# A nanobody against TonB, mutation by mutation

A single phenylalanine sits in a loop of the energy transducer TonB from *Prosthecochloris*, flanked by prolines and close to the nonpolar side chains of a helix and neighboring strands. This was the surface engaged by a 125-residue nanobody. All structures and effects on binding described here were computed by prediction, and none was measured in a laboratory.

Target sequence: MEHQKYYPRMAKRLSHEGVVHLKLVIAANGSIAELKLLMSSGYSSLDNAALEAVKKAAPFPDPQGYDRKDIALTIPLSYSLY

Starting nanobody: QVQLQESGGGLVQAGGSLRLSCAASGHISSIKIMGWFRQAPGKEREFVGAIRLGSGKTSYADSVKDRFTISRDNAKNTVYLEMNNLKPEDTAVYYCAAAKLNISYSTFAILYNYWGQGTQVTVSS

Numbering runs sequentially along each chain, without an antibody scheme. Target residues are marked as TonB's, and all others belong to the nanobody.

Initially, CDR3 supplied most of the interface, with L101 and L111 both meeting that phenylalanine, TonB F60. Each candidate was made from, and compared with, the best design so far, called the reference.

## K57R

Under K57R, the interface was predicted to become neither stronger nor weaker. This CDR2 lysine had no steady partner, and arginine kept its charge while only grazing TonB Y82. The reference stood.

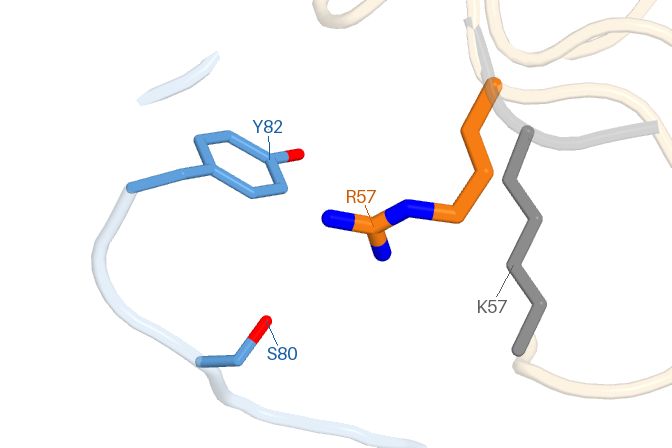
K57R near TonB S80 and Y82, with the old side chain gray, the new one orange and target residues blue. Throughout, dashed lines are the polar contacts of just the one model drawn; the text goes by what most predictions agree on, which may be fewer bonds.

## S104M, L111N and Y112L

For this triple CDR3 candidate, predicted affinity was far lower than the reference's. L111 had rested against TonB F60 and L73, whereas S104 and Y112 made only glancing contacts. No reliable pose emerged. Placing a polar amide on a nonpolar patch was a plausible cause, though it was not isolated.

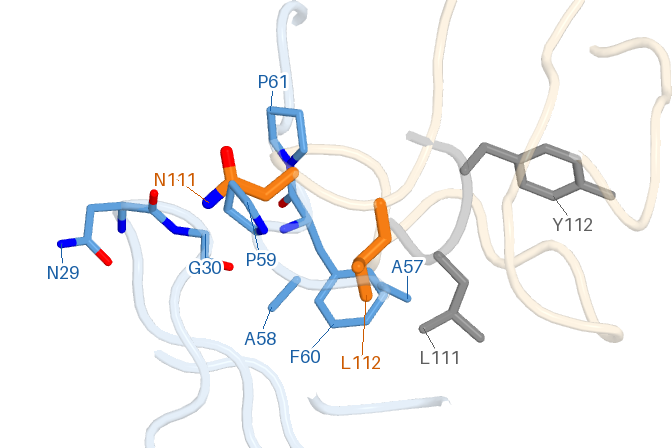
L111N and Y112L laid onto the earlier pose, near TonB P59, F60 and P61.

## S104Y

The S104Y candidate's modelled binding paralleled the reference's. Where serine had brushed TonB P76 and S78, tyrosine lay against both, and a hydrogen bond joined its backbone to that of TonB P76. Neighboring Y105 lost its contact with the same proline, perhaps cancelling the gain. Serine stayed.

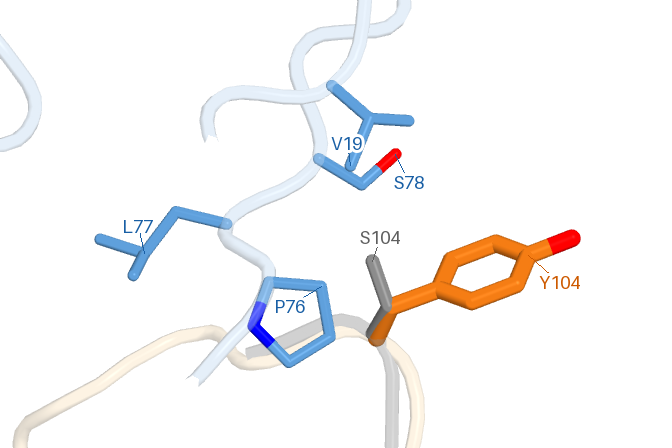
S104Y beside TonB P76, L77 and S78.

## G54D, L101V and N102V

With these mutations, the computed interface became far weaker. L101 had nestled among TonB A53, V54, A57 and F60, while G54 in CDR2 and N102 merely skimmed TonB E2 and Y6, respectively. The candidate could not be placed confidently. The shorter valine at 101 may have fallen short of the helix, but the other mutations could have contributed.

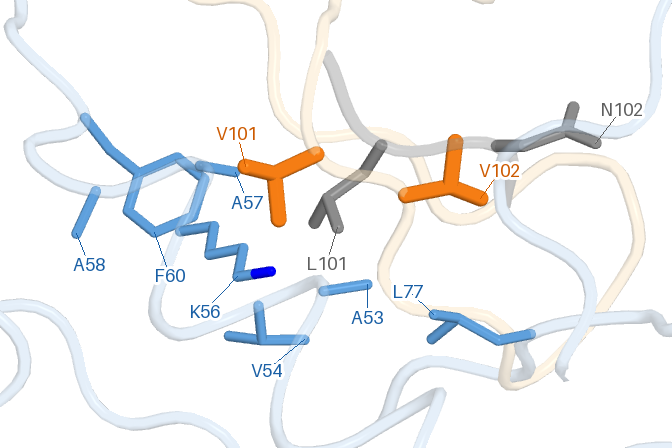
L101V and N102V laid onto the earlier pose, near TonB A53, V54, A57 and F60.

## K57R, I103L and Y112I

Predicted affinity was higher for this candidate than for the reference. R57 had no steady contact, L103 met TonB L77 as isoleucine had, and I112 lightly touched TonB P59, F60 and P61.

The pose shifted, however. Framework R45 exchanged its contact with TonB Q64 for a salt bridge to TonB D62, L111 reached TonB L24, and N113 settled against TonB F60. Meanwhile K32 left TonB Y6, and Y105 left TonB P76. The benefit may have come from this reseating, which could not be assigned to any one mutation. All three were carried into the new reference.

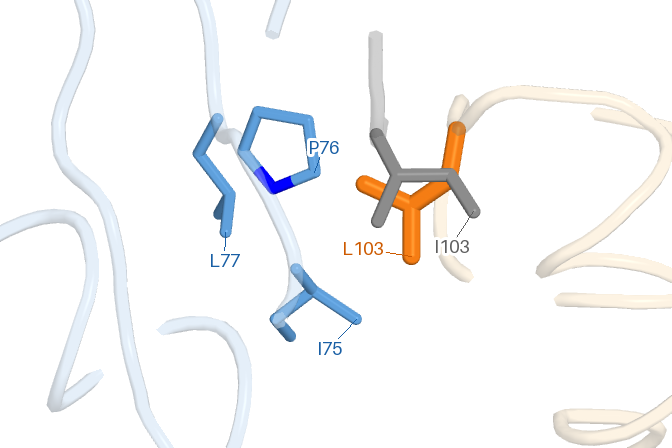
I103L beside TonB I75, P76 and L77.

## L53W

In predicted binding, L53W matched the reference. Neither side chain at this CDR2 position touched the target consistently, so the large ring apparently had nothing to cover. It was not retained.

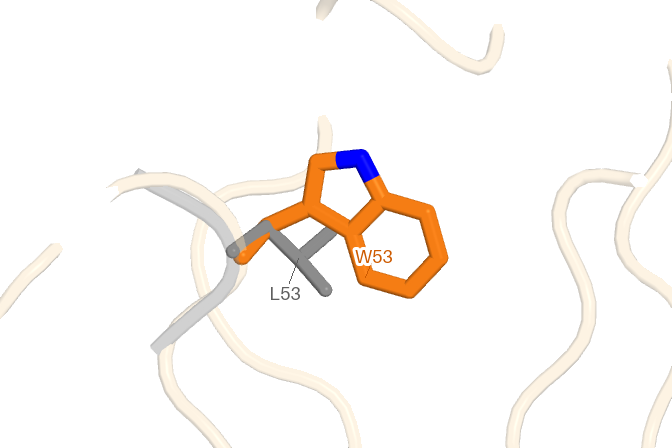
L53W, with no TonB residue near enough to be drawn.

## T107P

Under T107P, the interface was expected to weaken. This CDR3 threonine had leaned on TonB I75, and proline found no lasting partner. The pose shifted, restoring Y105 to TonB P76 but breaking the R45 salt bridge and parting L103 from TonB L77 and L111 from TonB L24. Proline's restricted backbone may have reshaped the loop. Threonine stayed.

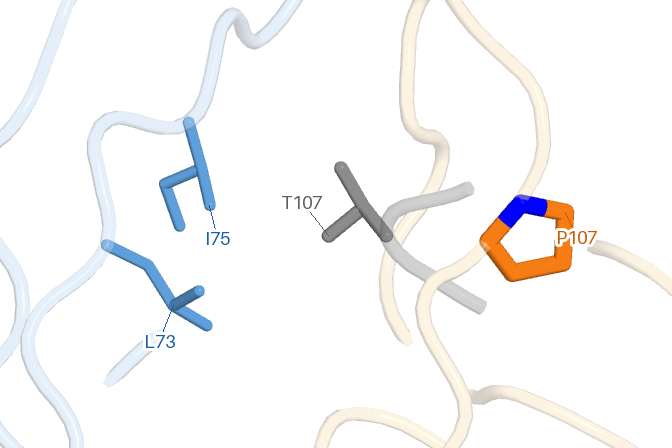
T107P near TonB L73 and I75.

## L101A

For L101A, computed affinity fell far below the reference's. Leucine had spanned TonB's helical A53, V54 and A57 and the loop's F60, and with alanine no dependable pose remained. This single mutation isolated the importance of position 101, where a methyl group was probably too small to fill the space.

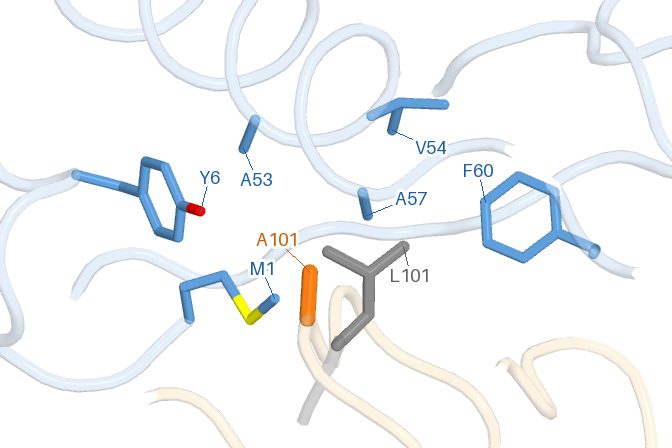
L101A laid onto the earlier pose, among TonB A53, V54, A57 and F60.

## L111K

The L111K candidate underperformed the reference in modelled binding. Leucine had occupied a patch formed by TonB L24, I26, F60, L73 and I75. Lysine only grazed TonB A57, in a different pose. The cost of burying a charge among hydrocarbon side chains was a likely reason, and leucine stayed.

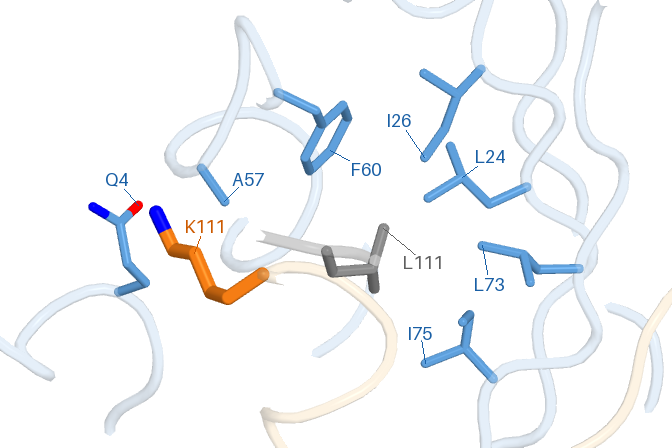
L111K with TonB L24, I26, A57, F60 and L73.

## K32R, N102V and I110L

Together, these mutations were predicted to weaken the interface greatly. K32 in CDR1 had lain against TonB Q4, N102 had hydrogen-bonded to TonB E2, and I110 had contacted TonB L73. No trustworthy pose showed what replaced these interactions. Valine lacks asparagine's hydrogen-bonding amide, but its share of the loss remained unknown.

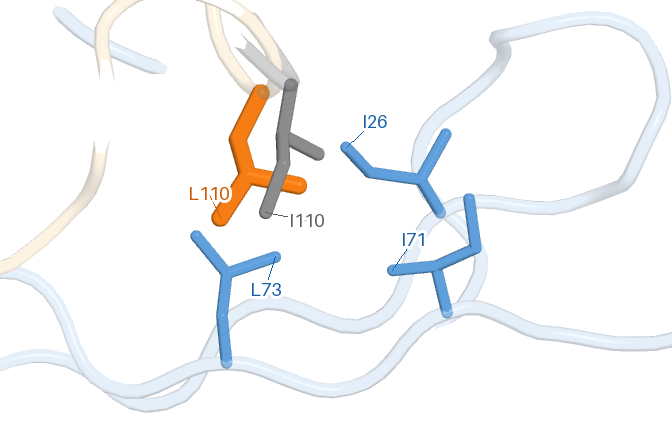
I110L laid onto the earlier pose, near TonB I26, I71 and L73.

## L111Y

Predicted affinity was lower for L111Y than for the reference. In a different pose, tyrosine lay against TonB F60 and P61 and hydrogen-bonded to the backbone of TonB M1 and A57, giving up leucine's contacts with the strands. Taken with lysine's result, this suggested that the patch selected for shape as well as nonpolar character.

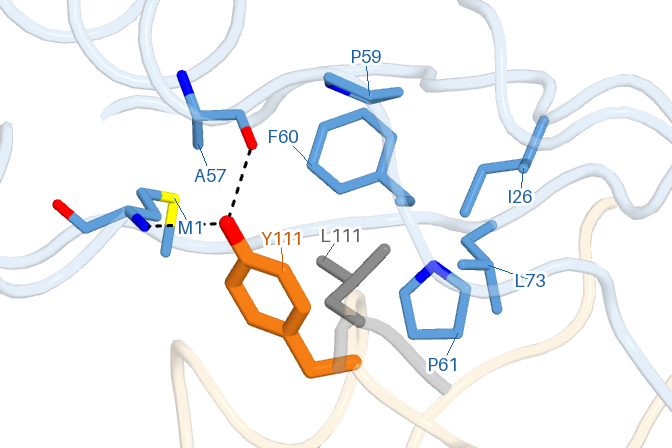
L111Y with TonB M1, A57, F60 and P61.

## I110V

The computed binding of I110V was on a par with the reference's. Valine preserved the contact with TonB L73, so isoleucine's extra carbon appeared dispensable. The reference kept isoleucine.

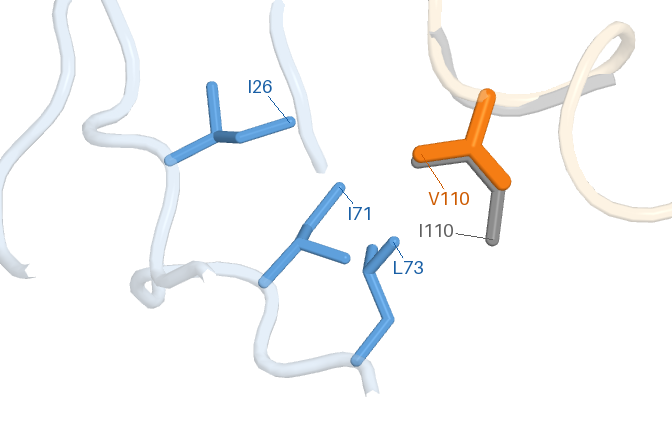
I110V beside TonB I26, I71 and L73.

## K100I, L101H and I110M

Under these CDR3 mutations, the modelled interface became much weaker. K100 had rested on TonB A57, L101 on TonB's helix and F60, and I110 on TonB L73. The candidate had no convincing pose. A polar imidazole probably suited the nonpolar seat of L101 poorly, although the mutations' effects could not be separated.

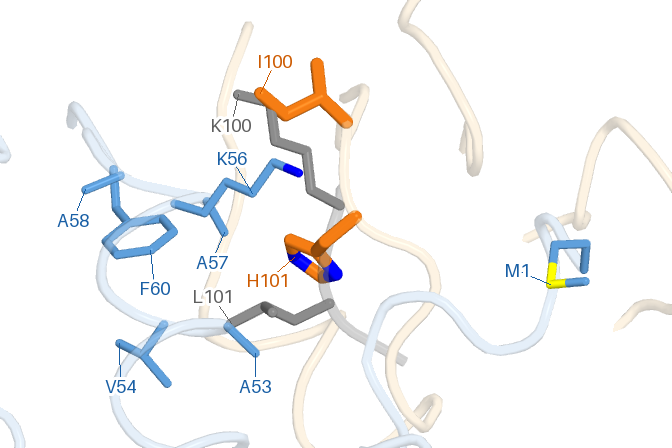
L101H and K100I with TonB A53, V54, A57 and F60.

## L101V, I110T and I112M

This candidate's expected affinity was far lower than the reference's. It shortened the leucine facing TonB's helix, added a hydroxyl where I110 had met TonB L73, and altered a light contact with TonB P59 through P61. Its pose was unresolved. Every replacement of L101 had accompanied a large loss, making valine a suspect without proving it responsible.

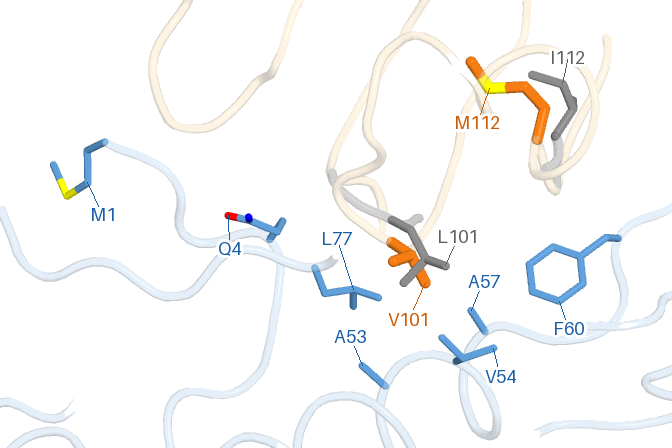
L101V and I112M with TonB A53, V54, A57 and F60.

## K32S

The K32S candidate far outperformed the reference in predicted binding. Lysine had lain against TonB Q4, whereas serine made no steady contact. The gains appeared in CDR3, where K100 formed a hydrogen bond to the backbone of TonB K56, and N102 to that of TonB H3. Removing a long, charged side chain may have let TonB's N-terminal segment settle against CDR3, though serine's own contacts explained nothing. This became the reference.

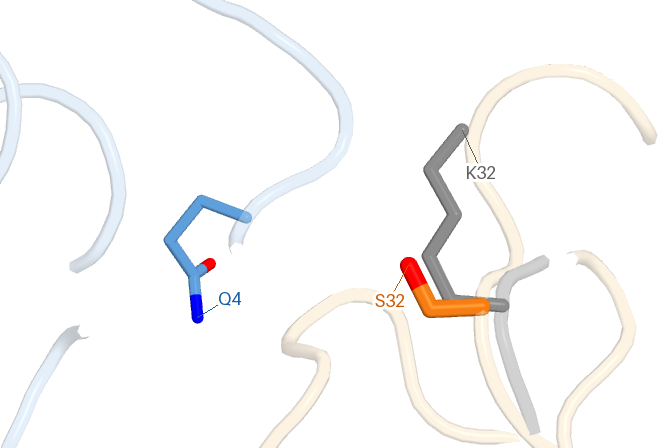
K32S near TonB Q4.

## L111W

With L111W, the interface was predicted to become far weaker. Leucine had fitted among TonB L24, I26, F60 and L73, and tryptophan yielded no reliable pose. The indole was probably too bulky, in keeping with a site shaped for a branched aliphatic side chain.

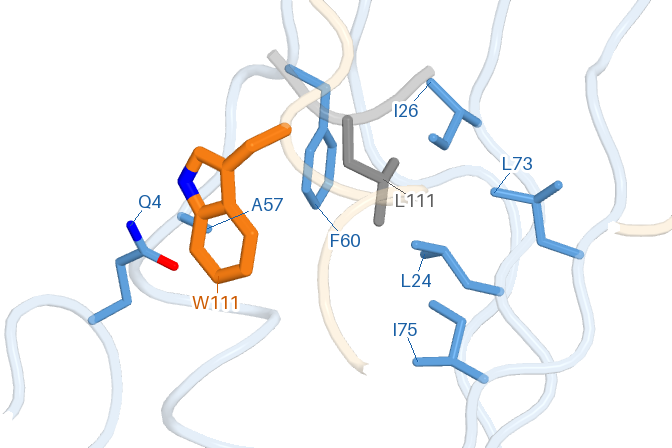
L111W laid onto the earlier pose, among TonB L24, I26, F60 and L73.

## R52N, N102R and I112Y

Computed affinity for this candidate was far below the reference's. R52 in CDR2 had formed a salt bridge with TonB E2, N102 had hydrogen-bonded to TonB H3 and Q4, and I112 had skimmed TonB P59 through P61. The candidate could not be positioned with confidence. Disruption of the polar contacts was plausible, but the return of tyrosine at 112 might also have mattered.

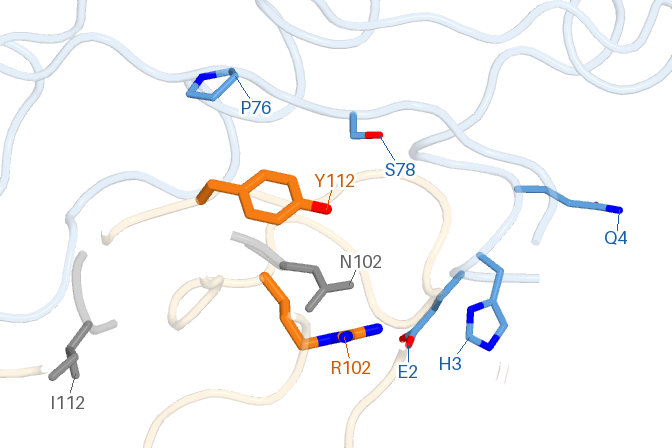
N102R and I112Y with TonB E2, H3, Q4, P76 and S78.

## The resulting design: K32S, K57R, I103L and Y112I

The best design overall was the K32S candidate: QVQLQESGGGLVQAGGSLRLSCAASGHISSISIMGWFRQAPGKEREFVGAIRLGSGRTSYADSVKDRFTISRDNAKNTVYLEMNNLKPEDTAVYYCAAAKLNLSYSTFAILINYWGQGTQVTVSS

It was predicted to bind far better than the starting nanobody, with moderate confidence in the modelled interface. R57, which had no steady partner when adopted, now joined R52 in pairing with TonB E2.

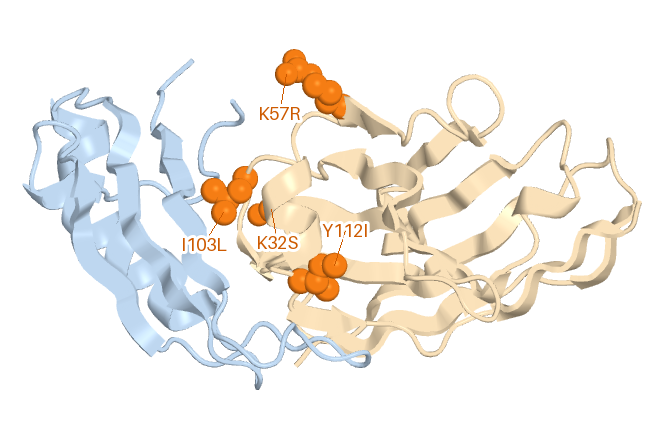
The final complex, with TonB pale blue, the nanobody pale orange and the side chains that differ from the start as orange spheres.

## What the predictions favored

The predictions favored a nonpolar CDR3 core around TonB F60, with one leucine at 101 facing the helix and another at 111 facing TonB L24, I26 and L73. Aliphatic side chains at 103 and 110 extended this core along the strands, and isoleucine and valine served about equally at 110.

Polar contacts bordered the core in the favored design, although their individual worth was not established. Arginines at 45, 52 and 57 met TonB's acidic D62 and E2, while K100, N102, N113 and W115 hydrogen-bonded to its backbone. At 32, a small serine was strongly preferred to lysine.

The changes to avoid, by these predictions, were shrinking L101, putting a charged lysine or an aromatic ring at 111, and placing proline at 107. Added aromatic bulk at 53 or 104 brought no predicted benefit. Both improvements left the central leucines intact and changed the residues around them.